Q: A lysine sits on one of the target's helices with an aspartate a turn away on either side. What protein is this, and what binder faces it?

A: The target is the crossover junction endodeoxyribonuclease RusA from Pasteurellaceae, and the binder is a nanobody. Every structure and outcome here is computed, and no binding has been measured.

Q: These are the sequences, numbered straight along each chain without an antibody scheme.

Target: MVTEVILELPYPPTVNHYWKHTRSGIHYVTAKGKAFQQAVCLLVKNAKQFKGKVALVVDIYPPDKRKRDIDNVFKALFDGLVKSGVIADDSLIDKLTAEKFDAVKGGKVVVRIRELQ

Starting nanobody: QVQLQESGGGLVQAGGSLRLSCAVSGILFSKASMYWYRQAPGKQRELVAIIIGRRGTWYADSAKGRFTISRDNTKNTVYLQMDNLKPEDTAVYYCNAFRRSANYWGQGTQVTVSS

Folding the sequences together gives this model.
Amino acid sequence: MVTEVILELPYPPTVNHYWKHTRSGIHYVTAKGKAFQQAVCLLVKNAKQFKGKVALVVDIYPPDKRKRDIDNVFKALFDGLVKSGVIADDSLIDKLTAEKFDAVKGGKVVVRIRELQ
Amino acid sequence: QVQLQESGGGLVQAGGSLRLSCAVSGILFSKASMYWYRQAPGKQRELVAIIIGRRGTWYADSAKGRFTISRDNTKNTVYLQMDNLKPEDTAVYYCNAFRRSANYWGQGTQVTVSS
């Protein structure tokens, strides 16, 4: 019985590069945001789709050594996971572990997803 | 209209404790991810803690073991319990709600830790 999915994903764009707001109050997903969503969709094509509560373990490999806010990773990452259907909604993430590692060329995020009861 | 109202800041001696609260209205709170940030004078705002869903928590290294984030969905309120406070915890603390691509920010509450 396999209840864990492991995804190696591209480093997500920052919130400001993922979403934009118009003066009229419309929020939209940028080309970079859509590209990230599509990459996640392709990588989860054959993966289990989680309908209930999940635990996430997120290993973050930044693209360089510059100081970066980890929350920009979470907001874009979770949107990509929800939009791909691999998790039903980010409010179902009932356990979260995340850690930064050394930078790698281009950056990446490794996400482990398992079902919770 | 979304509103976030922080409270519970103040002056405290090193080693002491404070509990921050943030009351949220105007969004579906149970579906929002909630964040605490802080900004010390002359520093960039930094993430302190996250709660996603009911129990999906994460803490910055500076907060681990001393701070606890929690939420009460019946009161639409997120909390930050801060124990064993140090002078370097002195900052304005901001509540942030994130839902459906939008960030909502509170006005901040000052926390001052004297040595």

Each round mutates the working design, the best so far, and is compared with it. What happens with Tyr35Asn?

A: Tyr35, in CDR1, rests against the target's Asp71 and that lysine, Lys75. With asparagine, the design is far inferior by the score. No reliable pose emerges, so the explanation is an inference: a short amide probably cannot fill the space the ring occupies against the helix.

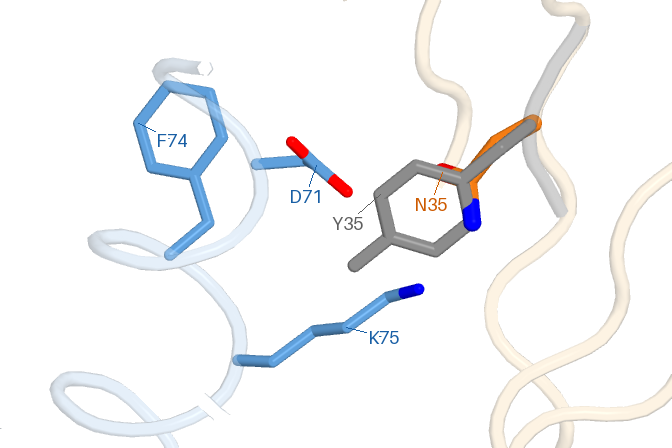
Tyr35Asn overlaid on the earlier pose near the target's Asp71, Phe74 and Lys75, with the old side chain gray, the new one orange and target residues blue. Here and below, any dashes link polar atoms that lie close in one sampled model; the text follows the consensus of the predictions, so the two can differ.

Q: What about Asn103Gln, in CDR3?

A: Asn103 hydrogen-bonds to the target's Lys75. The modelled interface holds about level. Glutamine keeps the bond, and the nanobody's framework residue Tyr37 adds one to the same lysine. There seems to be room for a longer amide, but no advantage in it.

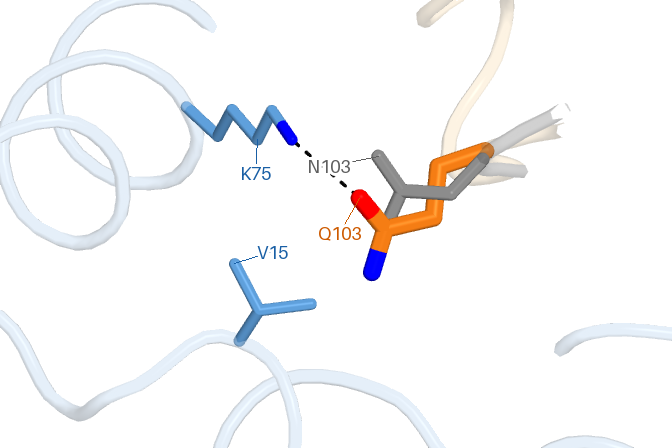
Asn103Gln with the target's Val15 and Lys75.

Q: How does Phe98Leu fare?

A: Phe98, also in CDR3, lies against the target's Trp19 and Lys75. The mutant is inferior by the score. Leucine still reaches Lys75 but loses Trp19, and the nanobody's Tyr35 slips off the target's Asp71. New contacts elsewhere do not compensate, which suggests that spanning the tryptophan and lysine takes an aromatic ring.

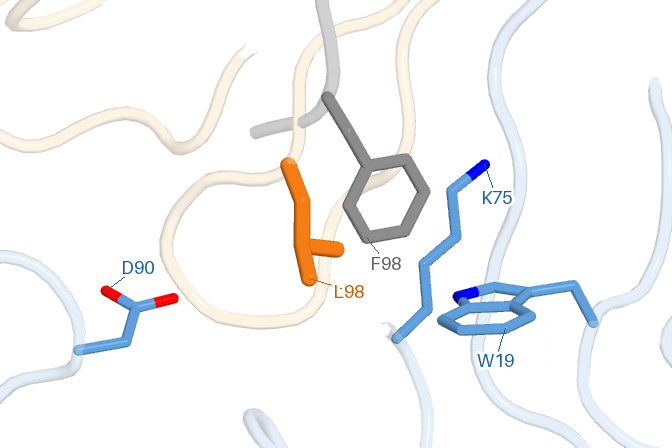
Phe98Leu with the target's Trp19, Lys75 and Asp90.

Q: And Arg54Lys, in CDR2?

A: Arg54 only grazes the target's Ser91 and Asp94. By the score, the two designs are about even. Lysine likewise skims Asp94, while the nanobody's Arg55 comes near the like-charged Lys53 of the target. Exchanging one positive side chain for another probably matters little at so loose a contact.

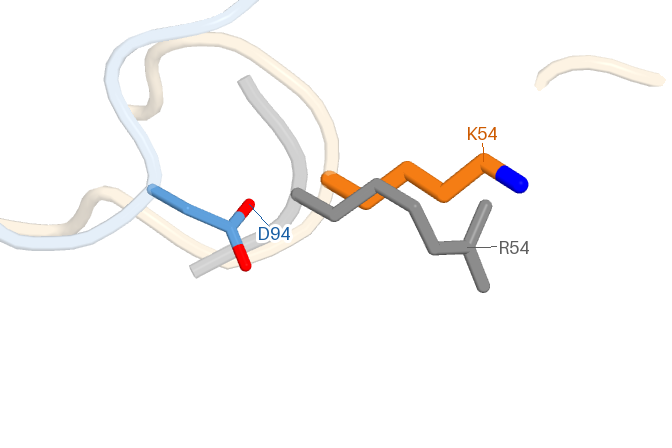
Arg54Lys with the target's Asp94.

Q: What does Trp58Lys do?

A: Trp58 covers the target's Ile70, Phe74, Leu96 and Ala98, and hydrogen-bonds to the backbone of Ala98. The modelled interface deteriorates sharply, and the nanobody has no dependable placement. A thin, charged chain is presumably a poor substitute for a broad indole on this hydrophobic patch.

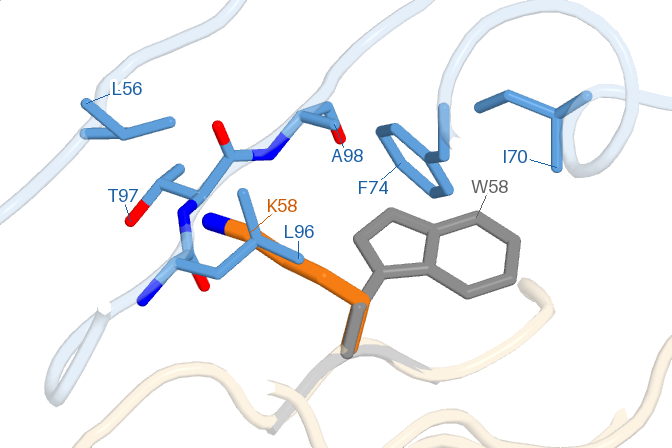
Trp58Lys overlaid on the earlier pose, with the target's Ile70, Phe74, Leu96 and Ala98.

Q: What comes of Gly56Ala?

A: Gly56, in CDR2, makes a backbone-to-backbone hydrogen bond with the target's Asp94. Alanine is superior by the score and enters the working design. In place of that bond, it nestles against the target's Ile93, Asp94 and Lys95. The methyl group likely fills a small gap, and may also steady the loop.

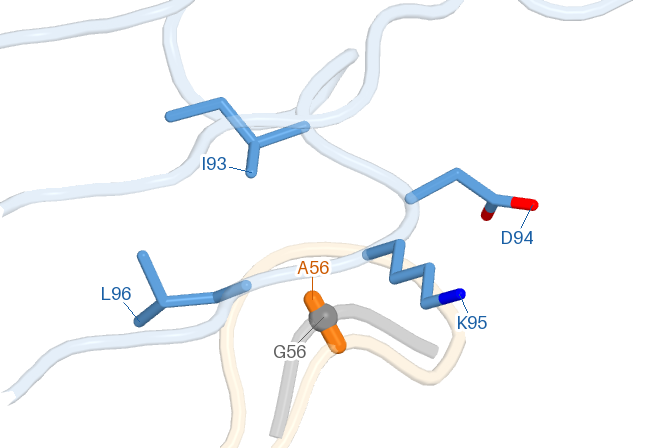
Gly56Ala with the target's Ile93, Asp94, Lys95 and Leu96.

Q: How about Gly53Gln, in the same loop?

A: The nanobody's Gly53 just brushes the target's Ser91. With glutamine, the modelled interface deteriorates. The new side chain hydrogen-bonds to the Ser91 backbone, but the nanobody's Arg54 loses the salt bridge it now makes with the target's Asp94, and Arg55 stops leaning on that aspartate. Fitting the glutamine in seems to cost its neighbours more than the bond returns.

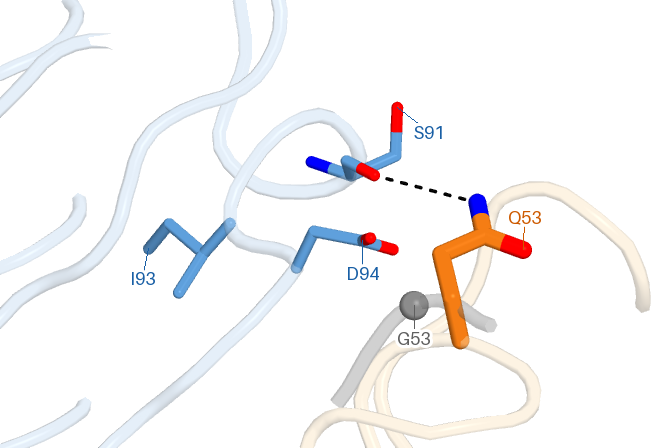
Gly53Gln with the target's Ser91, Ile93 and Asp94.

Q: What is the effect of Asn103Ser?

A: Asn103 both hydrogen-bonds to the target's Lys75 and presses against it. Serine comes out inferior by the score. It hardly reaches the lysine, and losing that bond is the likely cost in this working design.

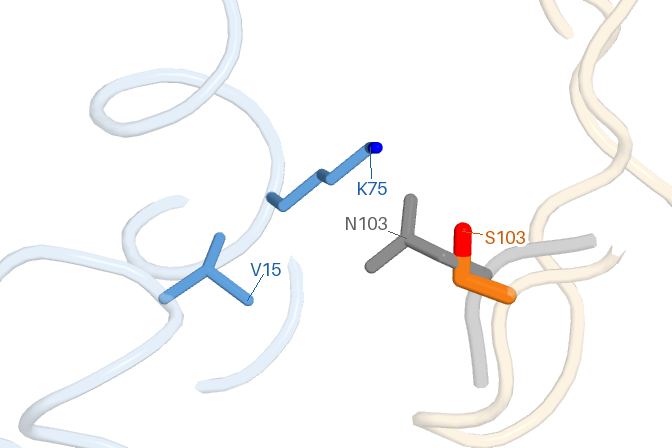
Asn103Ser with the target's Val15 and Lys75.

Q: And Asn103Glu?

A: This replaces the same asparagine, with its hold on the target's Lys75. The modelled interface is essentially unchanged. Glutamate forms a salt bridge with the lysine, yet does no better than the neutral amide. The penalty for shedding water from a charge may cancel the attraction.

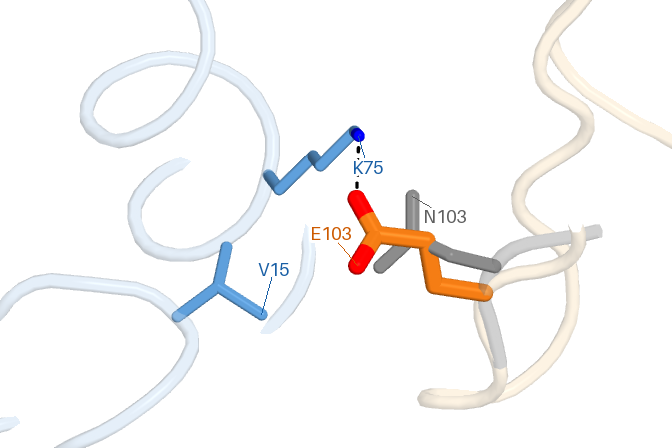
Asn103Glu with the target's Val15 and Lys75.

Q: Where does Ser33Arg lead?

A: Ser33, in CDR1, makes only glancing contact with the target's Asp90. The mutant proves far inferior by the score. Arginine lies against the target's Phe78 and Asp90 and forms a salt bridge with the latter, while the nanobody's Lys31 pairs with the target's Asp89. These favorable-looking contacts do not explain the result, though arginine may be too bulky here.

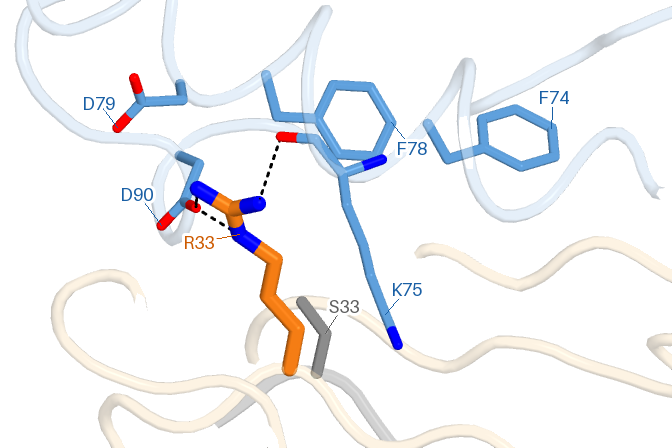
Ser33Arg with the target's Phe74, Lys75, Phe78, Asp79 and Asp90.

Q: What happens with Ala56Tyr?

A: Ala56 sits against the target's Ile93, Asp94 and Lys95. Tyrosine makes the modelled interface deteriorate greatly. Its ring lands on the target's Phe74 and Leu96 instead, while the nanobody's Trp58 loses Phe74 and its Arg55 loses Asp94. The space that suits a methyl is apparently too small for a ring, which ends up competing with the tryptophan.

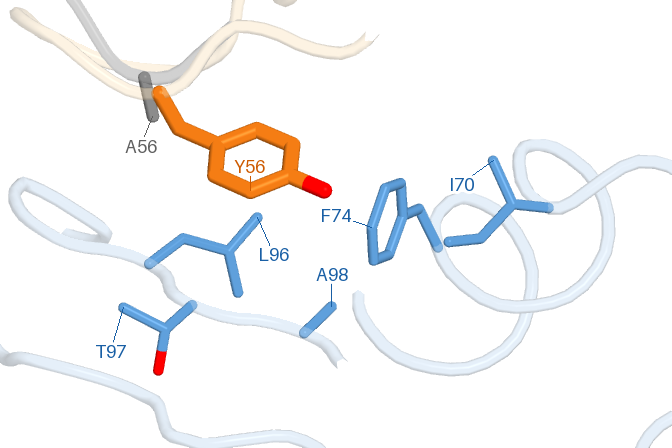
Ala56Tyr, with the old binder overlaid on the new pose, beside the target's Ile70, Phe74, Leu96 and Ala98.

Q: How does Phe98Tyr compare?

A: Phe98 spans the target's Trp19 and Lys75. The modelled interface improves, and Tyr98 joins Ala56 in the working design. Tyrosine keeps both contacts and also meets the target's Asp79, hydrogen-bonding to it, while the nanobody's Arg99 gains a salt bridge with the target's Asp90. The likely benefit is that the ring stays in place while its hydroxyl finds an acceptor.

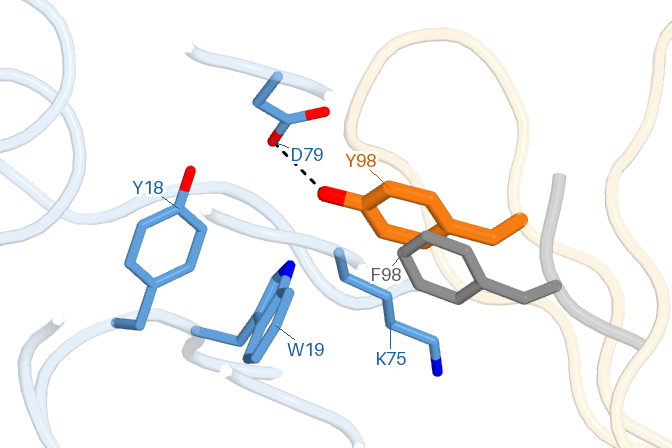
Phe98Tyr with the target's Tyr18, Trp19, Lys75 and Asp79.

Q: What about Ile50Glu?

A: Ile50, in CDR2, leans on the target's Phe74. By the score, glutamate is inferior by a wide margin. The prediction settles on no trustworthy pose, plausibly because a carboxylate would be cut off from water against a nonpolar ring.

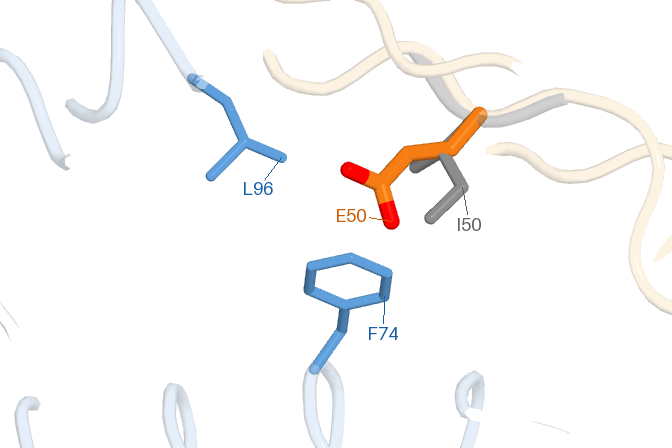
Ile50Glu overlaid on the earlier pose, with the target's Phe74 and Leu96.

Q: And Ser33Asn?

A: Ser33 is still only in light contact with the target's Asp90. The modelled interface neither improves nor deteriorates appreciably. Asparagine hydrogen-bonds to Asp90, but the nanobody's Arg99 gives up its salt bridge there. It looks like an exchange of partners, with a compact side chain tolerated where arginine is not.

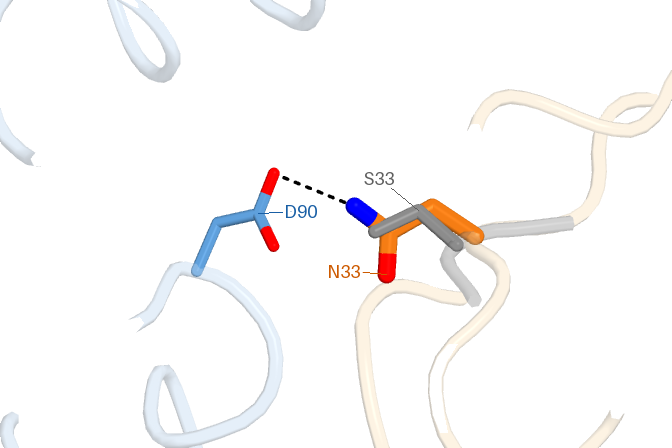
Ser33Asn with the target's Asp90.

Q: What does Ile52Val change?

A: Ile52, in CDR2, touches the target's Phe78 and Ile93. Valine is roughly equal by the score. It keeps both contacts and also meets the target's Asp90, so either branched hydrophobic side chain seems to serve.

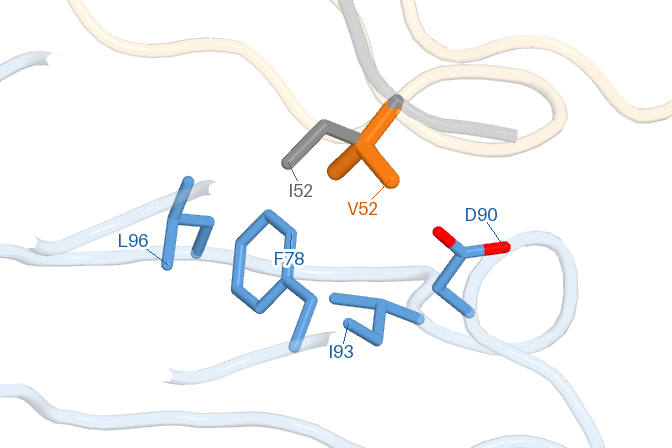
Ile52Val with the target's Phe78, Asp90, Ile93 and Leu96.

Q: How does Asn103Ser fare with Tyr98 in place?

A: Asn103 now rests on the target's His27 as well as hydrogen-bonding to Lys75. This time the modelled interface stays about the same. Serine again lacks the bond to the lysine, but it keeps the His27 contact. That contact, or the added hold of Tyr98, may make the bond dispensable, so a mutation's effect can depend on the design that receives it.

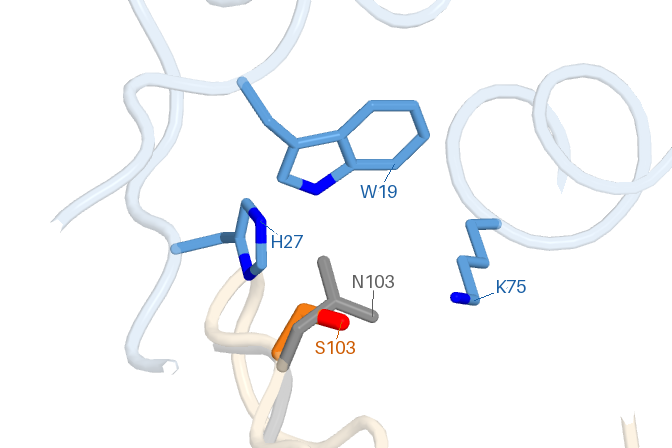
Asn103Ser with the target's Trp19, His27 and Lys75.

Q: Which design is best overall?

A: The one carrying Gly56Ala/Phe98Tyr. It is far superior to the starting nanobody by the score, and its interface is predicted with confidence.

Final nanobody: QVQLQESGGGLVQAGGSLRLSCAVSGILFSKASMYWYRQAPGKQRELVAIIIGRRATWYADSAKGRFTISRDNTKNTVYLQMDNLKPEDTAVYYCNAYRRSANYWGQGTQVTVSS

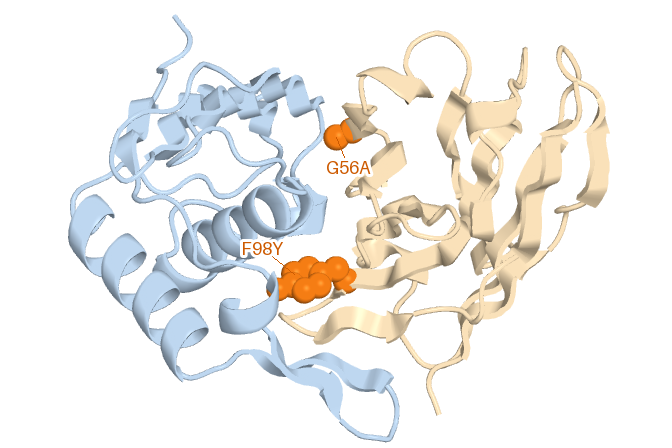
The whole final complex, with the target pale blue, the nanobody pale orange and the side chains that differ from the start as orange spheres.

Q: What does this target want from a binder?

A: The predictions favor nonpolar cover for the patch formed by the target's Ile70, Phe74, Phe78 and Ile93. The nanobody supplies it with tryptophan at 58, isoleucine at 50, and isoleucine or valine at 52. Beside the target's Ile93 to Lys95, they favor alanine at nanobody position 56, while glycine at 53 goes with keeping the nanobody's Arg54 and Arg55 on the target's Asp94.

Around the target's Lys75, they favor rings and hydrogen-bond partners. The nanobody's Tyr35 lies against that lysine, and its Tyr98 links it to the target's Trp19 and Asp79. The nanobody's Tyr37 and Asn96 also bond to the lysine, though neither is varied here. Position 103 is more forgiving, accepting glutamine, glutamate or, with Tyr98 present, serine.

The predictions disfavor the charged replacements at nanobody positions 50 and 58, the loss of a ring at 35 or 98, and large side chains at 33, 53 or 56. An extra hydrogen bond or salt bridge is no guarantee of better predicted binding. The favored mutations are small additions that fit the existing pose.